The starting design was a 126-residue nanobody (VHH) that sat with its CDR2 and CDR3 loops against the FtsK gamma domain protein of Eikenella corrodens. All structures and effects on binding described here were computed predictions, with nothing measured at the bench.

Target sequence: MSVKEQTKQAALEFIRLPENHSGITISKLQRALRIGYAEAASILDELEDEGVVSCTDIDFRRHLITKEAT

Starting nanobody: QVQLVESGGGLVQAGGSLRLSCAASGRTSSINAMGWFRQAQGKEREFVATIFWFGDITYYTNSVKGRFTISRDDATNTVYLQMNSLKPEDTAIYYCAAESLAVTGYVDDASAYDYWGQGTQVTVSS

This is the structural model for those sequences.
């Protein structure tokens, strides 16, 4: 697994933690993973494209797209 | 498909310890996380702990931090819950859960997990 793929996996694991129920920002992800702004933004854009996280809300937060049980 | 089998439950006195095991079989290469939930009589199922396959990142509910430890064995696809300093309020059916899809939700949400064991009873007497 490449360094980029490892970083994206770590980001996803962090985003799924209960402390992020209120949403995730670029700055929160930067701080958690100790990565730069562009890299954090790129990861979140990729996750949005994959349907994993929402687009940004008015407070610049993204939320996990969750699946209701049926 | 993934099958989960819990073991290690039983009756123990307060202050005692138990170790729960959850063995995963089937298409286990797709597992991204495994965790434990518990349900006491008359209560809703609640999150206990989870471990991610990548990086062995662990997360615990507050009431068990410092007393319970989740770990895994890569070779056997088995997750353990070491429960120390057990209290009567830890009495519950403990369920193992596994997540094998890319992303389904927050780790403390039961709907994030695709596969469930049948449960093992833990009873802590005073």
């Amino acid at each position: 697994m490449s360094v980029k793929e490892q970083t994206k996996q770590a980001a996803l694991e962090f985003i799924r933690l209960p402390e992020n129920h209120s949403g995730i920002t670029i700055s929160k992800l930067q701080r958690a993973l100790r990565i730069g702004y562009a890299e954090a933004a790129s990861i979140l854009d990729e996750l949005e494209d994959e349907g994993v996280v929402s687009c940004t809300d008015i407070d610049f937060r993204r939320h996990l797209i969750t699946k209701e049980a049926t | 498909q993934v099958q989960l089998v819990e073991s290690g439950g039983g009756l123990v006195q307060a202050g005692g310890s138990l170790r729960l095991s959850c063995a995963a079989s089937g298409r286990t290469s797709s597992i991204n996380a495994m965790g434990w939930f518990r349900q006491a009589q008359g209560k809703e199922r609640e999150f206990v702990a989870t471990i991610f396959w990548f990086g062995d990142i662990t997360y615990y509910t507050n009431s068990v931090k410092g007393r319970f430890t989740i770990s895994r064995d890569d070779a056997t696809n088995t997750v353990y819950l070491q429960m120390n300093s057990l209290k009567p309020e830890d009495t519950a059916i403990y369920y193992c859960a596994a997540e094998s899809l890319a992303v389904t939700g927050y780790v403390d949400d039961a709907s994030a997990y695709d596969y469930w064991g049948q449960g093992t009873q833990v009873t802590v007497s005073s």

Residues are numbered sequentially along each chain, not by an antibody scheme. In CDR2, binder F54 lay against target M1 and the helical residues Q6, Q9, A10 and E13, while binder F52 and Y59 between them covered target E13, R16, L17 and P18. CDR3 gathered around target R16, which formed a salt bridge with binder E99 and hydrogen bonds with the backbone of binder G105 and V107. Binder Y106 and D108 met the neighbouring target loops. This design was the first baseline.

## Step 1: D108->S

Binder D108, which touched target P18 and H21 and hydrogen-bonded to the histidine, became serine. The change was predicted to be deleterious and was dropped. Serine kept only the P18 contact, probably being too short to reach H21.

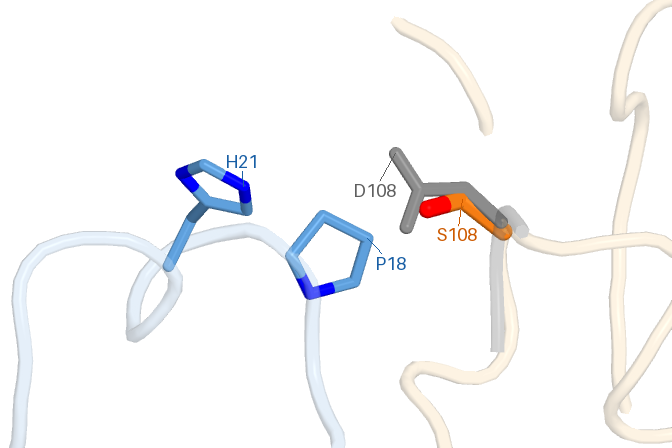
D108->S beside target P18 and H21, with the old side chain in gray, the new one in orange and target residues in blue. Dashes in these pictures mark polar contacts in a single prediction; some don't hold up in repeat predictions, and the text doesn't count them.

## Step 2: D108->V

The same aspartate, partner of target P18 and H21, was changed to valine. This was expected to hurt greatly, and the nanobody could not be placed with confidence. A valine side chain cannot hydrogen-bond to H21, and its branching may also have strained the loop.

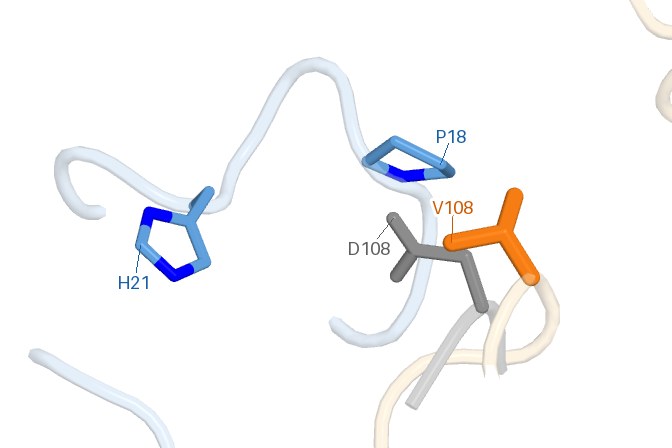
D108->V with target P18 and H21.

## Step 3: G105->K/V107->P

Binder G105 and V107 both bonded to target R16 through their backbones, and the valine also rested on target R16, L17 and P18. Substituting lysine and proline was predicted to be strongly deleterious. K105 kept its backbone bond, but P107 touched only P18, and CDR2 traded contacts with target Q6, A10 and L17 for new ones with E13. Proline's lack of an amide hydrogen was a plausible cause, although neither change was tested alone.

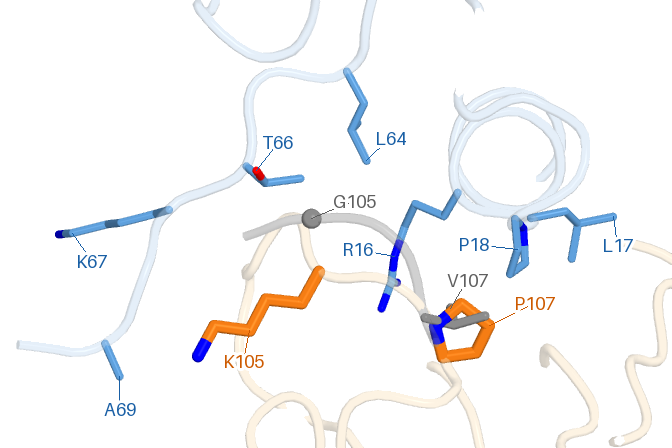
G105->K/V107->P with target R16, L17, P18 and K67.

## Step 4: G105->D/Y106->G

Binder G105, bonded to target R16, became aspartate, and Y106 became glycine. The tyrosine had lain among target R16, N20, H21, L64 and T66, hydrogen-bonding to the backbone of N20 and L64. The pair was expected to hurt severely. No reliable complex emerged, possibly because removing the ring emptied the space between these target segments.

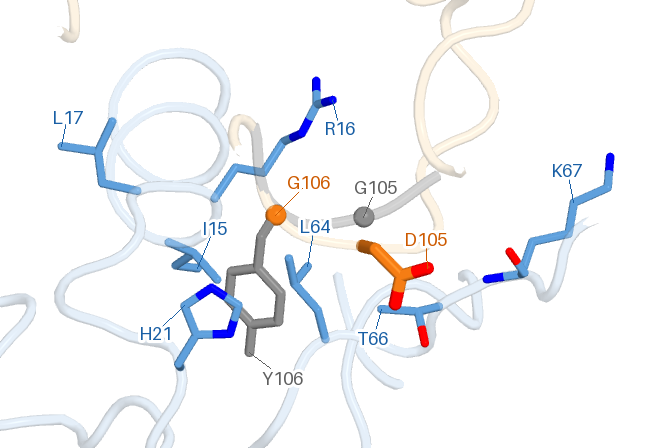
G105->D/Y106->G laid onto the baseline's pose, with target R16, H21, L64 and T66.

## Step 5: E99->R

Arginine replaced binder E99, the salt-bridge partner of target R16. The charge reversal was predicted to be highly deleterious and left the binding mode uncertain. It presumably turned an attraction into repulsion between arginines.

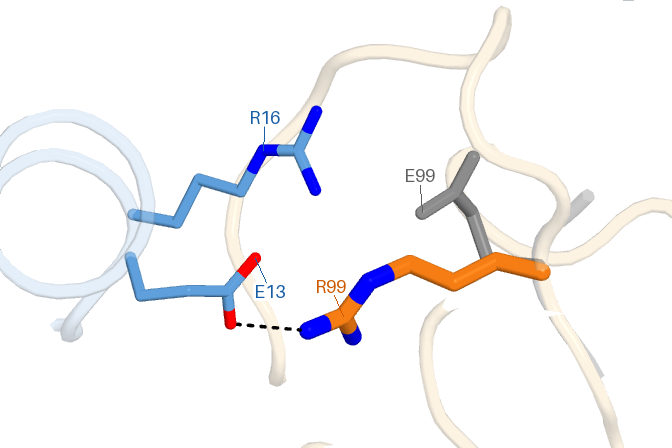
E99->R with target E13 and R16.

## Step 6: F52->M/I57->R

Binder F52 had contacted target E13, R16 and L17, whereas binder I57 only grazed E13. Changing them to methionine and arginine was expected to hurt, so the starting design remained the baseline. M52 lost R16, R57 brushed target F14 and L17, and binder Y106 lost target T66. New bonds from the CDR2 backbone to E13 apparently did not make up for the reduced packing.

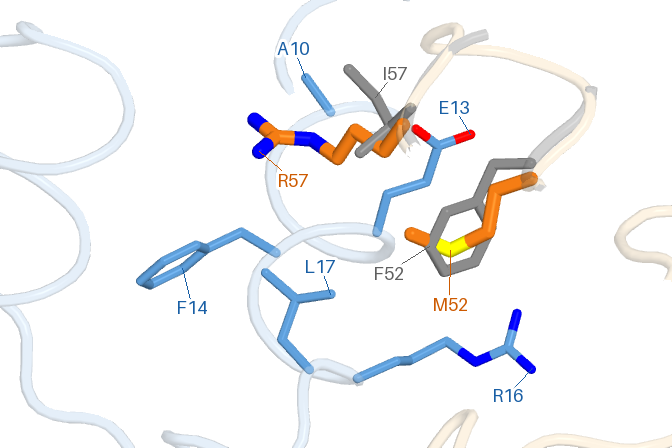
F52->M/I57->R with target E13, F14, R16 and L17.

## Step 7: G105->D/Y106->F

Aspartate replaced binder G105 beside target R16, and phenylalanine replaced Y106, removing the hydroxyl that had bonded to the target backbone at N20 and L64. The combination was predicted to be beneficial and became the baseline.

F106 preserved the ring's packing, while D105 kept the backbone bond to R16 and added a hydrogen bond to the backbone of target K67. Binder I57 settled against target E13, and binder F52 lost target L17. The gain could not be assigned to either change alone. However, this variant differed from that of step 4 only at position 106, which pointed to the importance of the ring.

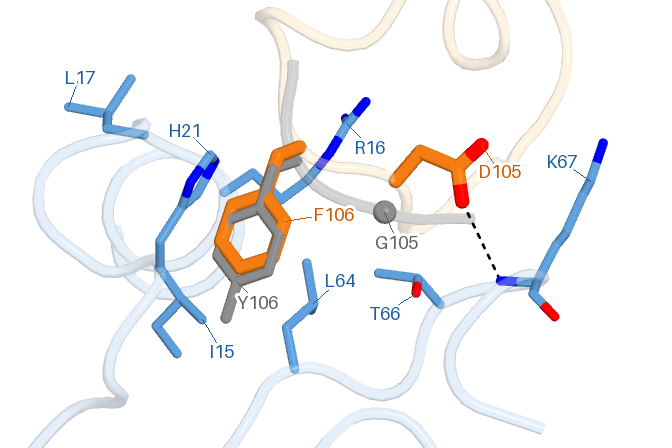
G105->D/Y106->F with target R16, H21, L64, T66 and K67.

## Step 8: D105->P/F106->V

Binder D105, bonded to target R16 and K67, became proline, and F106, lodged among target R16, N20, H21, L64 and T66, became valine. A strongly deleterious effect was predicted, with no dependable placement of the nanobody. Proline may have distorted the backbone beside R16, and valine was probably too small to stand in for the ring.

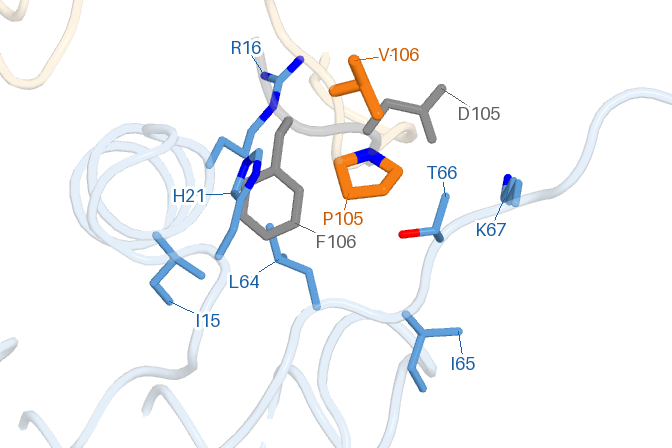
D105->P/F106->V with target R16, H21, L64 and K67.

## Step 9: E99->L/D105->G

Leucine replaced binder E99, which paired with target R16, and D105, bonded to target R16 and K67, reverted to glycine. Together they were expected to hurt considerably. L99 touched R16 without a salt bridge, G105 kept only the backbone bond to R16, and binder V107 stopped packing against target R16 and L17, although binder F52 picked up both. The lost charge pair was a likely cause, but the missing K67 bond could have contributed.

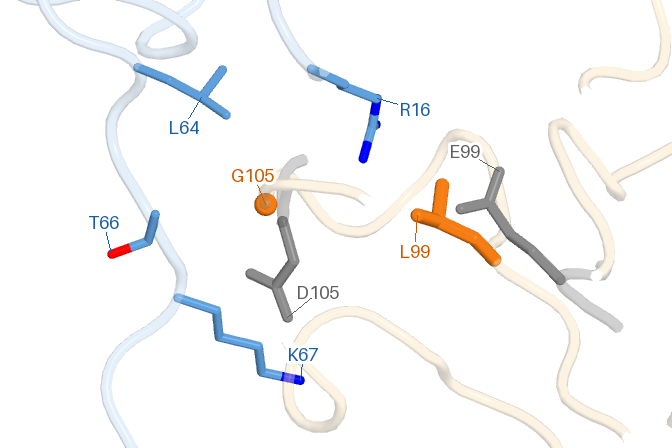
E99->L/D105->G with target R16, L64, T66 and K67.

## Step 10: F54->E

Binder F54, which covered target M1, Q6, Q9, A10 and E13, was changed to glutamate. This was predicted to be very deleterious, and no trustworthy pose was found. The change probably removed a broad nonpolar contact with the helix while bringing negative charge close to E13.

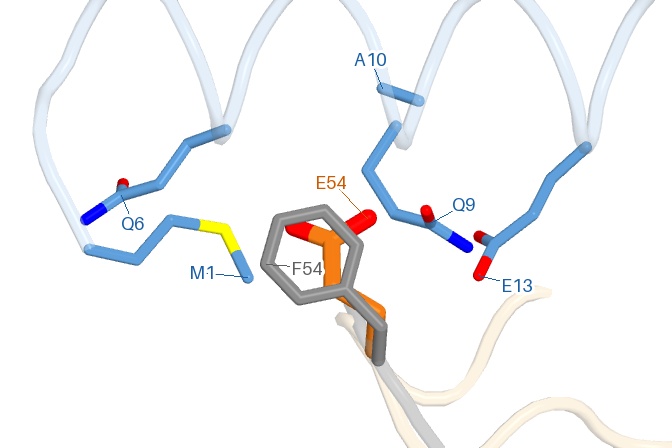
F54->E laid onto the baseline's pose, with target M1, Q6, Q9, A10 and E13.

## Step 11: S111->A

Binder S111 had no consistent contact with the target. Its replacement by alanine was predicted to be neutral and was not carried forward. The A111 backbone bonded to target K67, while binder I57 lost target E13. These differences may have cancelled out or simply mattered little.

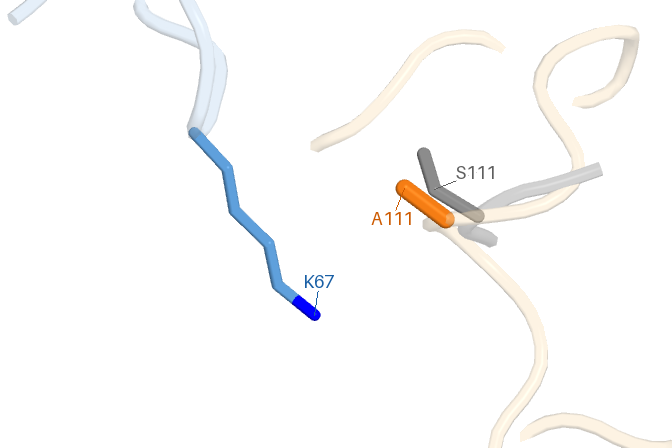
S111->A with target K67.

## Step 12: F52->M/F106->P

Methionine replaced binder F52, then resting on target E13, and proline replaced F106, which spanned target R16, N20, H21, L64 and T66. The double change was expected to hurt badly and gave no well-defined complex. Losing the ring at 106 and constraining the backbone there seemed a likely explanation, though M52 had also appeared in the unfavourable step 6.

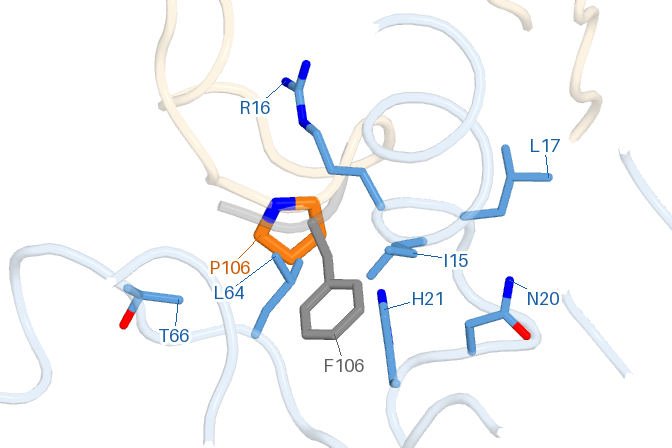
F106->P with target R16, N20, H21, L64 and T66.

## Step 13: I57->Y

Tyrosine was introduced at binder I57, which lay against target E13. The change was predicted to be deleterious. Y57 reached target A10 and F14 as well as E13, and binder T104 gained target L64, so the contacts did not explain the result.

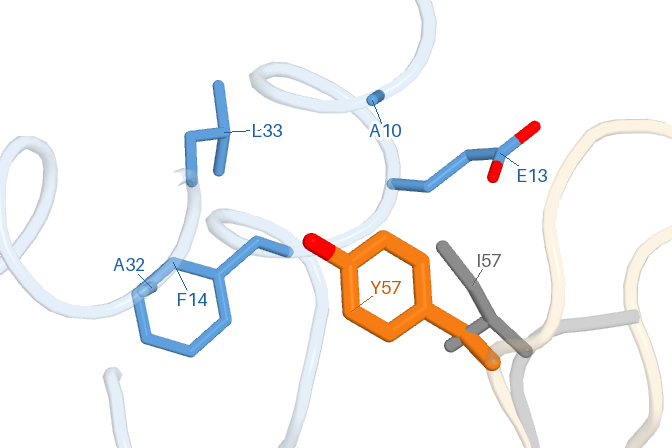
I57->Y with target A10, E13 and F14.

## Step 14: Y59->F

Binder Y59, which leaned on target L17 and P18, became phenylalanine. Removing the hydroxyl was expected to hurt. The ring kept both contacts, binder V107 lost target P18, and binder D105 and S111 made new contacts with target K67. These shifts offered no clear reason for the preference for tyrosine.

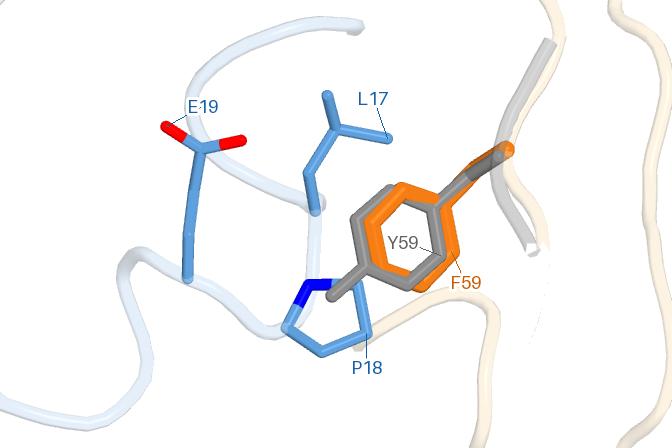
Y59->F with target L17, P18 and E19.

## Step 15: F106->S/D109->Y

Serine replaced binder F106 in its niche by target R16, H21 and L64, and tyrosine replaced binder D109, which sat near the like-charged target E68. The result was predicted to be strongly deleterious, and the interface could not be modelled reliably. Any relief of repulsion was probably outweighed by loss of the ring at 106, although Y109 was never examined separately.

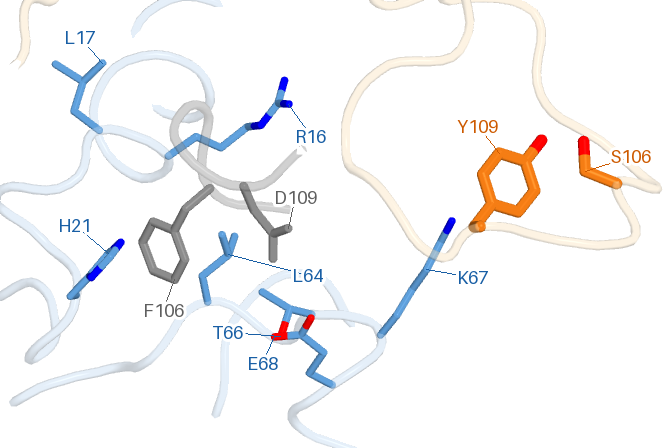
F106->S/D109->Y laid onto the baseline's pose, with target R16, H21, L64 and E68.

## Step 16: F52->Y/E99->I

Binder F52, next to target E13, became tyrosine, and binder E99, paired with target R16, became isoleucine. These changes were expected to hurt substantially. Y52 bonded to the E13 backbone and reached target L17, but I99 merely touched R16, and binder D105 lost its bond to target K67. As in steps 5 and 9, the outcome was consistent with a need for the salt bridge.

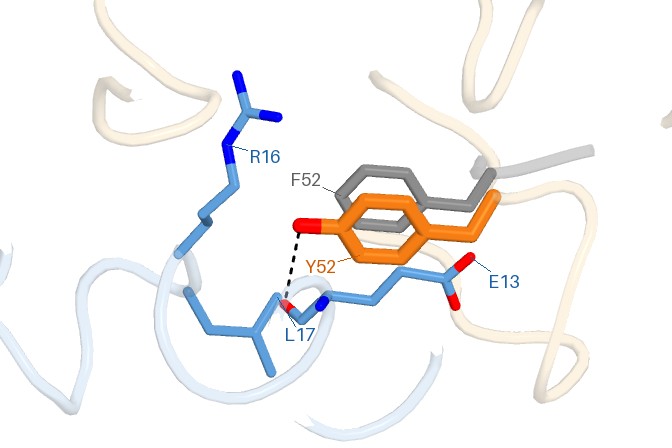
F52->Y with target E13, R16 and L17.

## Step 17: F54->D

Aspartate took the place of binder F54 over target M1, Q6, Q9, A10 and E13. It was predicted to be highly deleterious, leaving the nanobody's position unresolved. Like glutamate, it probably suited this patch poorly because it offered little nonpolar surface and shared the charge of E13.

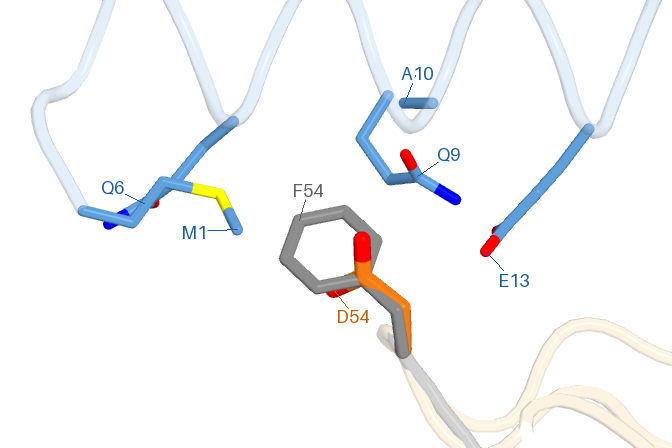
F54->D laid onto the baseline's pose, with target M1, Q6, Q9, A10 and E13.

## Step 18: D105->L

Binder D105, which bonded to target R16 through its backbone and to target K67 through its side chain, became leucine. The change was expected to help and was adopted into the baseline. L105 kept the R16 bond and exchanged the K67 hydrogen bond for packing along target T66, K67 and E68. Covering the nonpolar parts of this loop was apparently worth more than the polar bond, and removing an acid near E68 may also have helped.

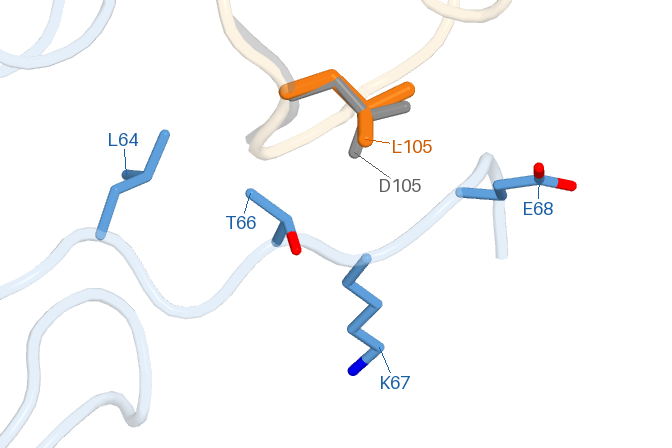
D105->L with target L64, T66, K67 and E68.

## Step 19: Y59->K/V103->I

Lysine replaced binder Y59, which covered target L17 and P18, and isoleucine replaced binder V103, which touched target A69. The pair was predicted to be strongly deleterious and yielded no convincing pose. Lysine may have been a poor cover for the nonpolar patch, or isoleucine may have crowded its site, but the effects were not separated.

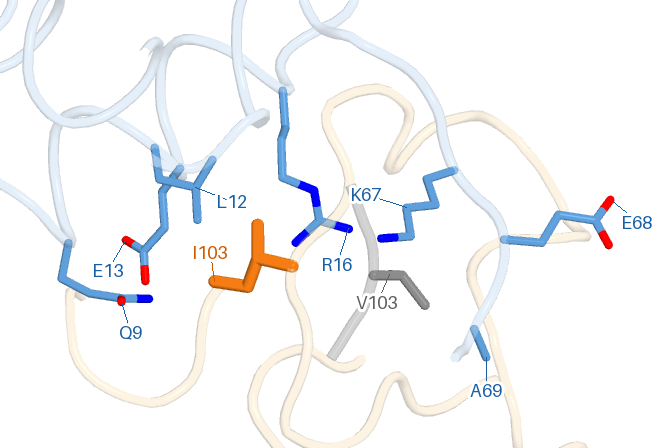
V103->I laid onto the baseline's pose, with target R16, K67, E68 and A69.

## The resulting design

The best design was that of step 18, which differed from the start by G105->L/Y106->F. Its predicted binding was far better than that of the starting nanobody, and its interface was modelled with confidence.

Final nanobody: QVQLVESGGGLVQAGGSLRLSCAASGRTSSINAMGWFRQAQGKEREFVATIFWFGDITYYTNSVKGRFTISRDDATNTVYLQMNSLKPEDTAIYYCAAESLAVTLFVDDASAYDYWGQGTQVTVSS

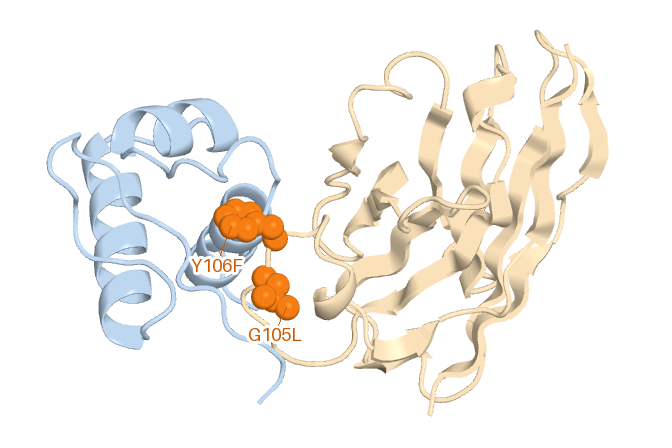
The whole final complex, with the target in pale blue, the binder in pale orange and the side chains from G105->L/Y106->F as orange spheres.

## What the predictions favoured

The predictions favoured a binder organised around target R16, with glutamate at binder position 99 for the salt bridge and backbone hydrogen bonds from positions 105 and 107. Binder position 106 called for an aromatic ring between target R16, H21 and L64, and the best design did without the hydroxyl. Leucine was the preferred residue tried at 105, lying along target T66 to E68 while the adjacent binder T104 bonded to the target backbone at I65 and K67. Aspartate was favoured at binder position 108, where it bonded to target H21. In CDR2, the preferred arrangement kept F54 on the target helix, F52 and I57 beside target E13, and Y59, hydroxyl included, over target L17 and P18.

The predictions argued against acids at binder position 54, tyrosine at 57, a positive charge at 99, and serine or valine at 108. Evidence from combined changes alone also weighed against nonpolar residues at 99, small residues at 106 and proline anywhere from 105 to 107.